# Side-chain swaps in a nanobody directed at an Hpt domain

The target was an Hpt domain-containing protein from a Planctomycetales bacterium, and the sequence used may represent a single domain of it.

Target sequence: MTTTTTDAPIYSTLADDPDWAELVEMFVDDVPDRIATIEHSYTSGDRESLRRVAHQLKGAAGSYGFDSVTDVAAQLERAIDTAEPADVIDQATERLIATCQRLRSGTPQ

Starting nanobody (VHH) sequence: DVQLQESGGGLVQAGGSLRLSCAASGSLFDMKMVGWWRQAPGKEREFVARILKDGDIKLADSVKGRFTISIDSAENTLALQMNRLKPEDTAVYYCFANYWFLYWGQGTQVTVSS

Here is the predicted structure of the unmutated complex.
Amino acid sequence: MTTTTTDAPIYSTLADDPDWAELVEMFVDDVPDRIATIEHSYTSGDRESLRRVAHQLKGAAGSYGFDSVTDVAAQLERAIDTAEPADVIDQATERLIATCQRLRSGTPQ
Amino acid sequence: DVQLQESGGGLVQAGGSLRLSCAASGSLFDMKMVGWWRQAPGKEREFVARILKDGDIKLADSVKGRFTISIDSAENTLALQMNRLKPEDTAVYYCFANYWFLYWGQGTQVTVSS
Repeated sequence: MTTTTTDAPIYSTLADDPDWAELVEMFVDDVPDRIATIEHSYTSGDRESLRRVAHQLKGAAGSYGFDSVTDVAAQLERAIDTAEPADVIDQATERLIATCQRLRSGTPQ
Repeated sequence: DVQLQESGGGLVQAGGSLRLSCAASGSLFDMKMVGWWRQAPGKEREFVARILKDGDIKLADSVKGRFTISIDSAENTLALQMNRLKPEDTAVYYCFANYWFLYWGQGTQVTVSS
């Protein structure tokens, strides 16, 4: 049985606050560059860089109202910090990328 | 990490002026956005002004025509010139910078007496 991944959009809890909307939009607009950094660090075997971008996302995403990113970024950072097997790090990296790809600015309604 | 330190706050009479400064440990020109928020007693913090990396400036409606935001490249400081101050401008003013993280200063108190 193949599992299907959800690609439902993830919206910020702060997106309907007019003082935060521009900051949320700027965070989301930068996400493709962060994904590219994750992918490069991963494929080059650069675990220090991979850990660093996971740490940055863990620290930043909650401030912009994206706790789901915080959770998956923390999983990847911890997997690297505790030297988990490669397949655990692979899966955590893929979850972080997939979650980041779902981020949207604005509101769903 | 970027560290931000505000200065220039104080007590001023309504109609007066103050100039706030924010010194940064990293280059402000590397930031995607720099600016000022404020928080009055008993209220939520609110946006005041910001500059984008491309130089685009936005001010809150409540301060348009009275406040000016600028960057001093030689001193790597962000400034907020506040003119024709009103009692409702009384607040703690926070410098912020945004590249990937939001970096906040400790705040500087501005008090406008009637």

The site lay on the target's helices. It combined hydrophobic and aromatic residues (W20, L23, M26, F27, L57, Y64), small ones (G59, A60, S63), acidic ones (D19, E22, D30), the basic R34 and the polar Q56. Numbering runs sequentially along each chain and follows no antibody scheme. Nothing was tested in an assay; all structures and effects on binding were model predictions.

In the starting binder, K32 of CDR1 formed a salt bridge with target D30, and its neighbour M33 rested on target E22, L23 and M26. In CDR2, R50 paired with target E22 and L52 met target M26. Framework W37 lay against target D19 and W20, while framework F47 made a backbone hydrogen bond to D19. CDR3 contributed N98, W100, F101 and L102. Each candidate carried one swap and was compared with the incumbent, the best design up to that point.

## W to F at position 100

Swapping W to F at position 100, in CDR3, was predicted to improve binding. Tryptophan had rested against target R34 and Q56. Phenylalanine kept both, reached target F27, L57 and A60, and made a backbone hydrogen bond to target Y64. The smaller ring probably fitted better among these hydrophobic residues. Although binder E44 came near the like-charged target D17, the candidate became the incumbent.

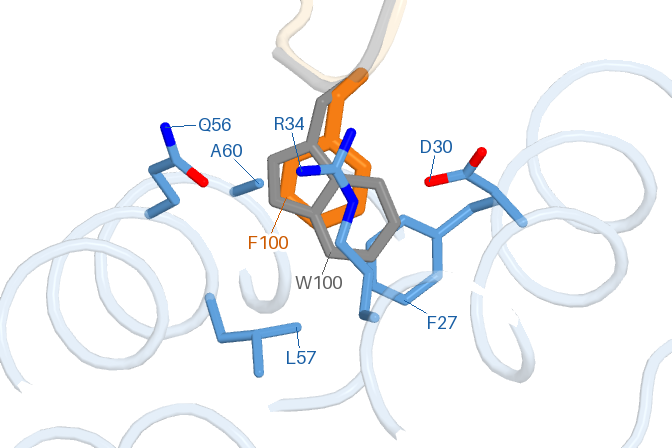
W to F at position 100, with the old side chain in gray, the new one in orange, and target F27, D30, R34, Q56, L57 and A60 in blue. Here and below, any dashes link polar atoms that lie close in one sampled model; a bond that most other predictions lack is treated as absent in the text.

## F to N at position 101

Predicted binding was stronger with F to N at position 101, and this CDR3 swap was carried forward. The ring had covered target Q56, G59 and A60, whereas asparagine retained only A60. Reduced packing did not explain the gain, although binder E44 no longer sat near target D17, which may have relieved some repulsion.

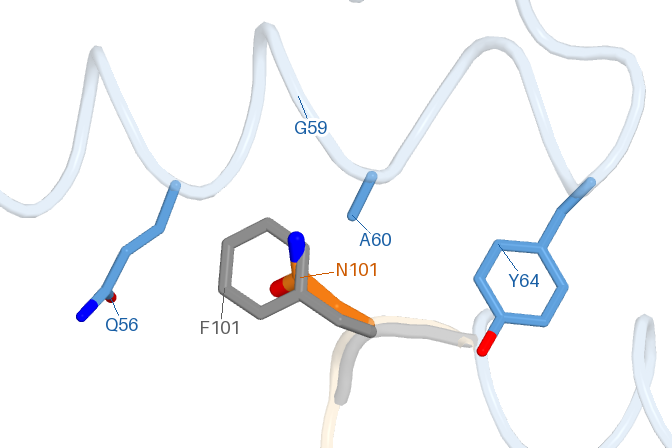
F to N at position 101, beside target Q56, G59, A60 and Y64.

## L to F at position 102

The CDR3 swap of L to F at position 102 was expected to reduce affinity sharply. Leucine had sat among target W20, L23 and Y64, but with phenylalanine the binder could not be placed reliably. A rigid, wider ring may have been too bulky for that space, despite being hydrophobic. Leucine stayed.

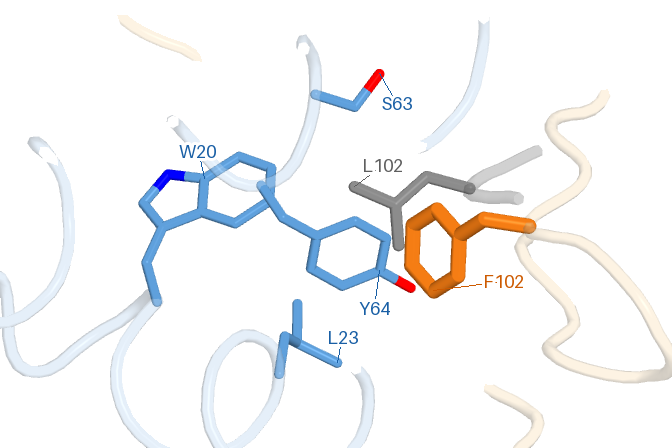
L to F at position 102, with target W20, L23, S63 and Y64.

## L to K at position 52

With L to K at position 52, in CDR2, predicted binding was essentially unchanged. In the incumbent, leucine only grazed target E22, while lysine formed a salt bridge with it. That carboxylate already had a partner in binder R50, so a second positive charge perhaps added little. The swap was not kept.

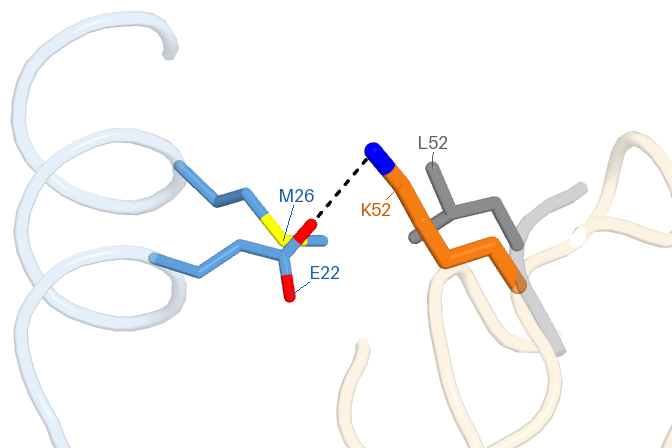
L to K at position 52, near target E22 and M26.

## F to W at position 100

Reverting F to W at position 100 was expected to hurt, and the incumbent stood. Phenylalanine had contacted target F27, D30, R34, L57 and A60. Tryptophan lay against target Q56 instead, and the backbone hydrogen bond moved from target Y64 to R34. This supported the inference that the indole was too large to settle where the phenyl ring did.

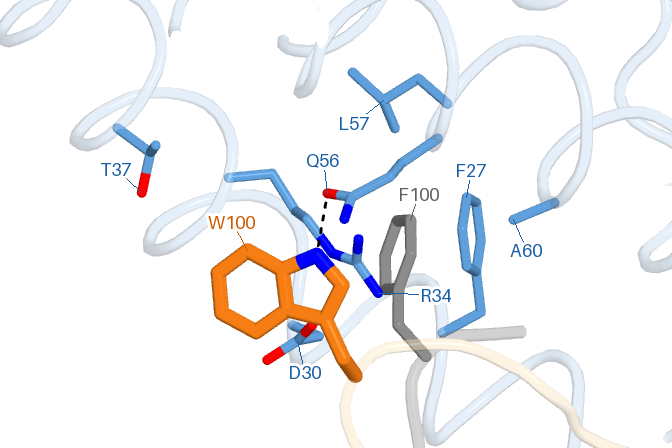
F to W at position 100, among target F27, D30, R34, T37, Q56, L57 and A60.

## N to P at position 101

The candidate with N to P at position 101 was expected to be a much weaker binder and was discarded. Both residues touched target A60, but binder F100 lost its backbone hydrogen bond to target Y64. Proline restricts the backbone and lacks an amide hydrogen, so it plausibly disturbed the loop. A new contact between binder L52 and target M26 did not compensate.

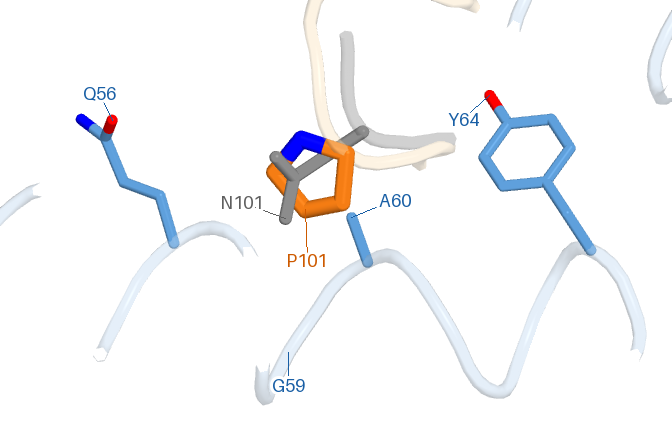
N to P at position 101, with target Q56, G59, A60 and Y64.

## Y to D at position 99

Changing Y to D at position 99, in CDR3, was expected to enhance affinity, and this candidate became the incumbent. Neither residue held a steady contact with the target. Elsewhere, binder framework residue W104 came to rest on target W20, and binder L102 lost contact with target L23. The benefit may have been indirect, through loop shape or charge, but the contacts did not establish a cause.

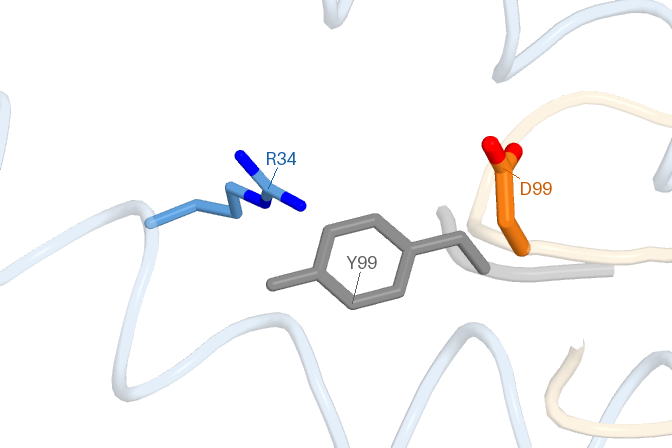
Y to D at position 99, shown with target R34.

## N to Q at position 98

The swap of N to Q at position 98 left predicted affinity about the same. This CDR3 asparagine had touched target L23 and hydrogen-bonded to target Y64. The longer glutamine preserved both interactions, adding a hydrogen bond to the L23 backbone and packing against Y64. Binder K32 and W37 also gained packing with target D30 and L23, respectively. Either amide seemed adequate, and asparagine was retained.

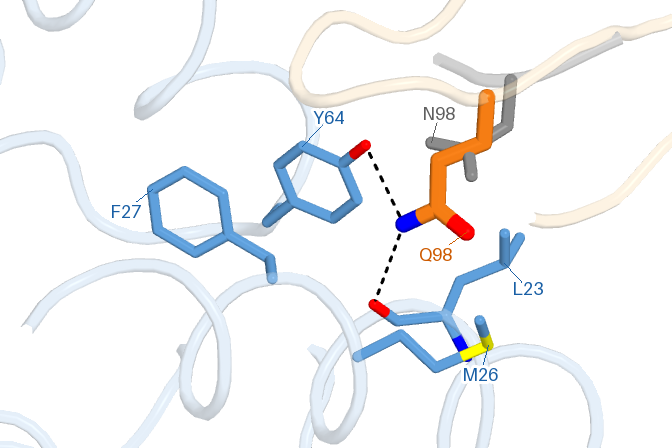
N to Q at position 98, beside target L23, M26, F27 and Y64.

## F to G at position 100

Predicted binding was weaker after swapping F to G at position 100. Removing the side chain erased its packing with target F27, D30, R34, L57 and A60, and the backbone bonded to target R34 in place of Y64. Glycine presumably left the hydrophobic surface uncovered and loosened the loop. Phenylalanine was kept.

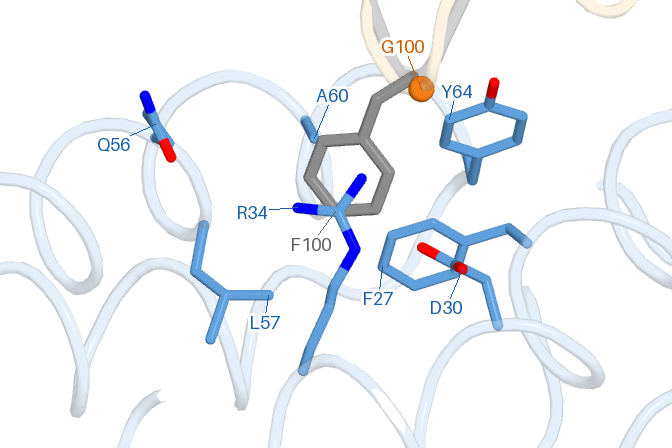
F to G at position 100, with target F27, D30, R34, Q56, L57, A60 and Y64.

## N to M at position 101

Swapping N to M at position 101 was expected neither to help nor to hurt. The incumbent's asparagine only brushed target G59, A60 and Y64, whereas methionine lay against G59 and A60. As with the original phenylalanine, fuller coverage of these small residues appeared to offer no advantage. The incumbent was unchanged.

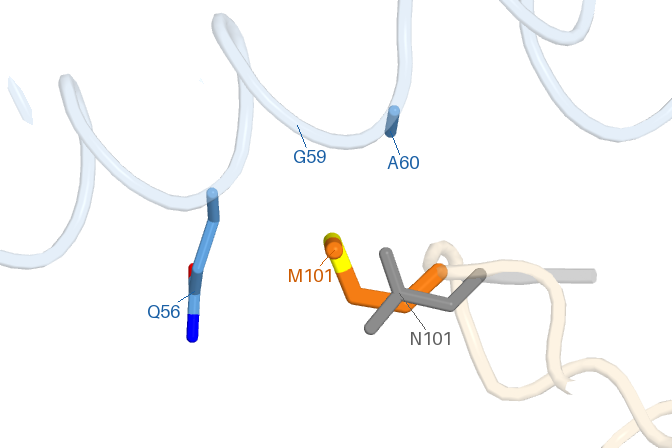
N to M at position 101, near target Q56, G59 and A60.

## L to K at position 102

The swap of L to K at position 102 was predicted to impair binding severely and was dropped. Leucine had contacted target W20, S63 and Y64, while the lysine candidate yielded no dependable arrangement of the complex. A likely reason was the cost of burying a charge in largely nonpolar surroundings.

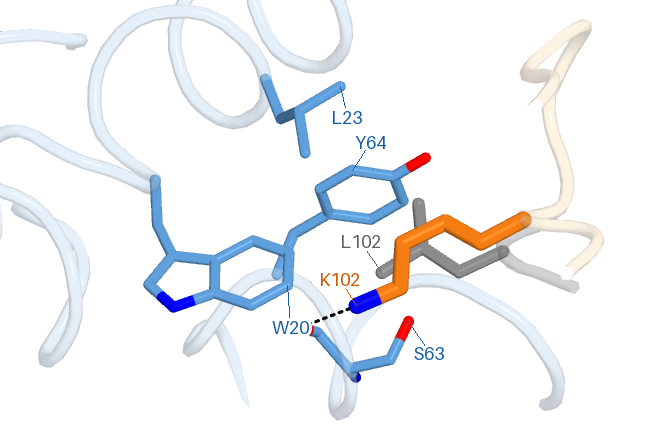
L to K at position 102, alongside target W20, L23, S63 and Y64.

## F to V at position 100

A weaker binder was expected from F to V at position 100, so the incumbent remained. Valine preserved the backbone hydrogen bond to target Y64 but packed only against target R34, and binder L102 lost its contact with target S63. The hydrogen bond alone thus seemed insufficient, and valine was probably too short to reach target F27, L57 and A60.

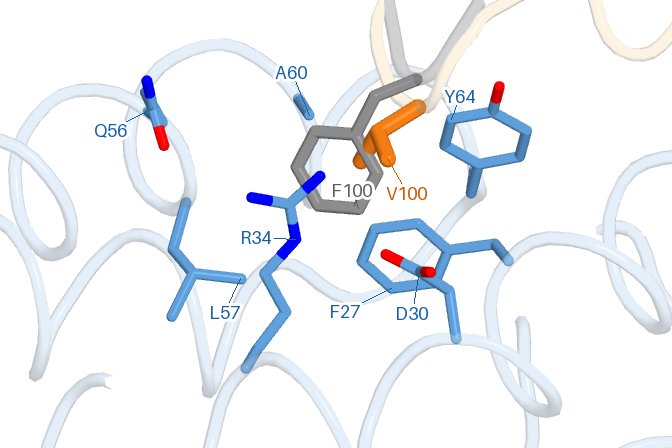
F to V at position 100, among target F27, D30, R34, Q56, L57, A60 and Y64.

## M to H at position 33

In CDR1, M to H at position 33 was expected to reduce affinity greatly. Methionine had stretched across target E22, L23 and M26, and histidine kept the latter two. That modest change hardly explained so large an effect, though a rigid, polar ring may have suited this nonpolar surface less than a flexible thioether. Methionine stayed.

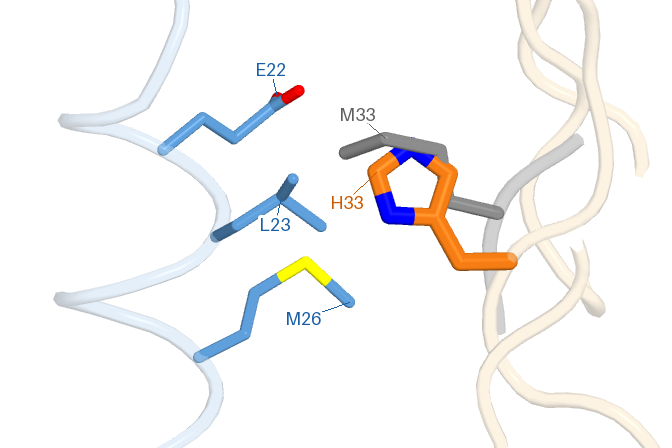
M to H at position 33, with target E22, L23 and M26.

## L to R at position 102

Predicted binding was far weaker with L to R at position 102, and the candidate was set aside. Leucine's packing against target W20, S63 and Y64 gave way to a complex too uncertain to interpret. Arginine is both bulky and charged, so it may have combined the difficulties inferred for phenylalanine and lysine.

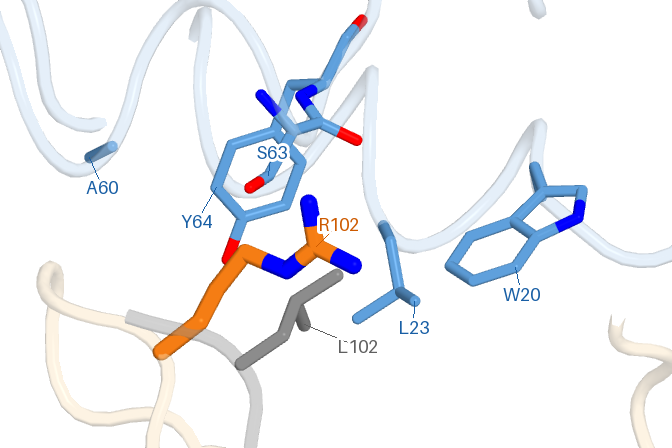
L to R at position 102, with target W20, L23, A60, S63 and Y64.

## R to H at position 50

The CDR2 swap of R to H at position 50 was predicted to impair binding. Arginine had formed a salt bridge with target E22, which histidine scarcely reached. Being shorter and mostly uncharged at neutral pH, histidine probably could not replace the ion pair. It was not adopted.

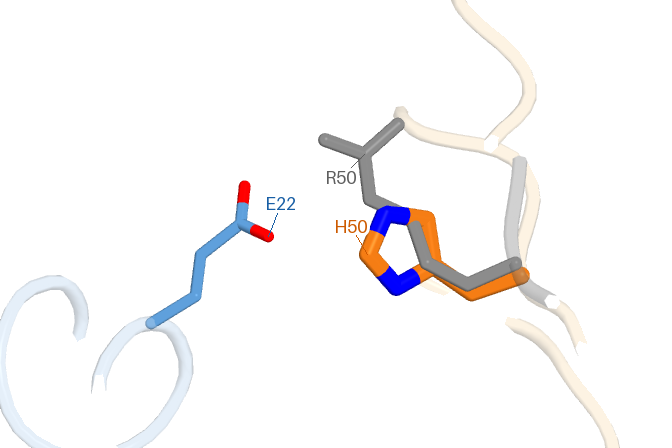
R to H at position 50, near target E22.

## R to Y at position 50

Changing R to Y at position 50 was expected to hurt considerably, and arginine was retained. Tyrosine leaned on target E22 without forming a salt bridge, and binder W104 lost contact with target W20. Packing appeared to be a poor substitute for charge pairing, and the ring may also have shifted other parts of the interface.

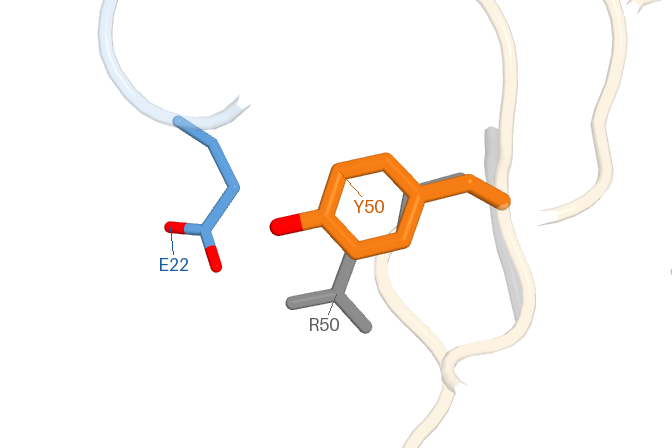
R to Y at position 50, beside target E22.

## L to M at position 102

Predicted affinity was much the same with L to M at position 102. Methionine kept the contacts with target W20, S63 and Y64 and added target L23. Meanwhile, binder W37 traded target D19 and W20 for L23, and binder N98 lost its packing against L23. A flexible, uncharged chain of roughly leucine's size apparently fitted, but it did not displace the incumbent.

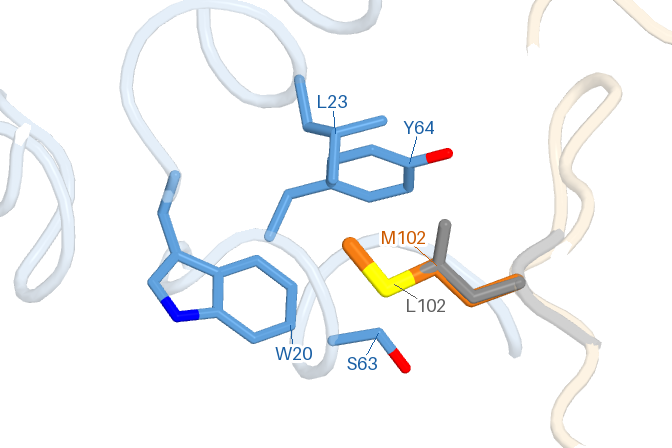
L to M at position 102, among target W20, L23, S63 and Y64.

## The resulting design

The best design carried three CDR3 swaps: Y to D at position 99, W to F at position 100 and F to N at position 101. It was expected to be a much stronger binder than the starting nanobody, although its interface was predicted with only moderate confidence.

Final sequence: DVQLQESGGGLVQAGGSLRLSCAASGSLFDMKMVGWWRQAPGKEREFVARILKDGDIKLADSVKGRFTISIDSAENTLALQMNRLKPEDTAVYYCFANDFNLYWGQGTQVTVSS

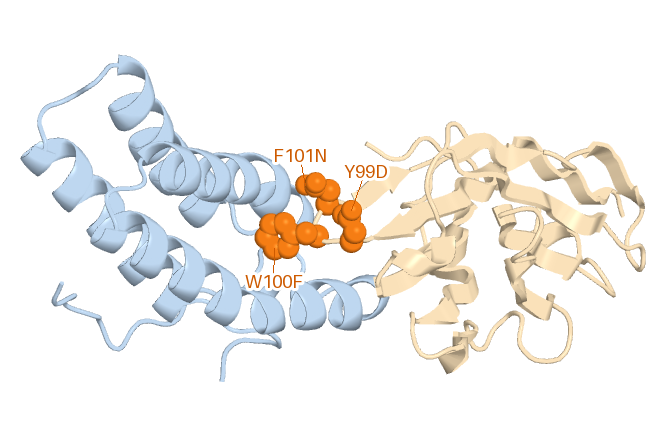
The whole final complex, with the target in pale blue, the binder in pale orange and the side chains that differ from the start as orange spheres.

## What the target asked of a binder

The predictions favored two well-fitted hydrophobic side chains in CDR3. At binder position 100, phenylalanine reached target F27, L57 and A60, which the larger tryptophan and the smaller valine and glycine did not. At position 102, leucine or methionine suited target W20 and Y64, whereas phenylalanine, lysine and arginine were strongly disfavored.

Outside that loop, the predictions preferred methionine to histidine at binder position 33, over target L23 and M26. They also preferred arginine at position 50, paired with target E22, to histidine or tyrosine. Binder K32, W37 and F47 contacted the target in both the starting and final designs but were never varied, so their preferences remained unknown.

At binder position 101, asparagine was favored over phenylalanine, methionine was tolerated, and proline was the residue to avoid. Aspartate was preferred to tyrosine at position 99 despite making no steady contact, and either amide served at position 98. Added contacts at positions 52, 98 and 101 brought no predicted gain. Overall, the predictions favored matching side-chain size to the hydrophobic surfaces, preserving the CDR3 backbone and keeping the salt bridge from binder R50 to target E22.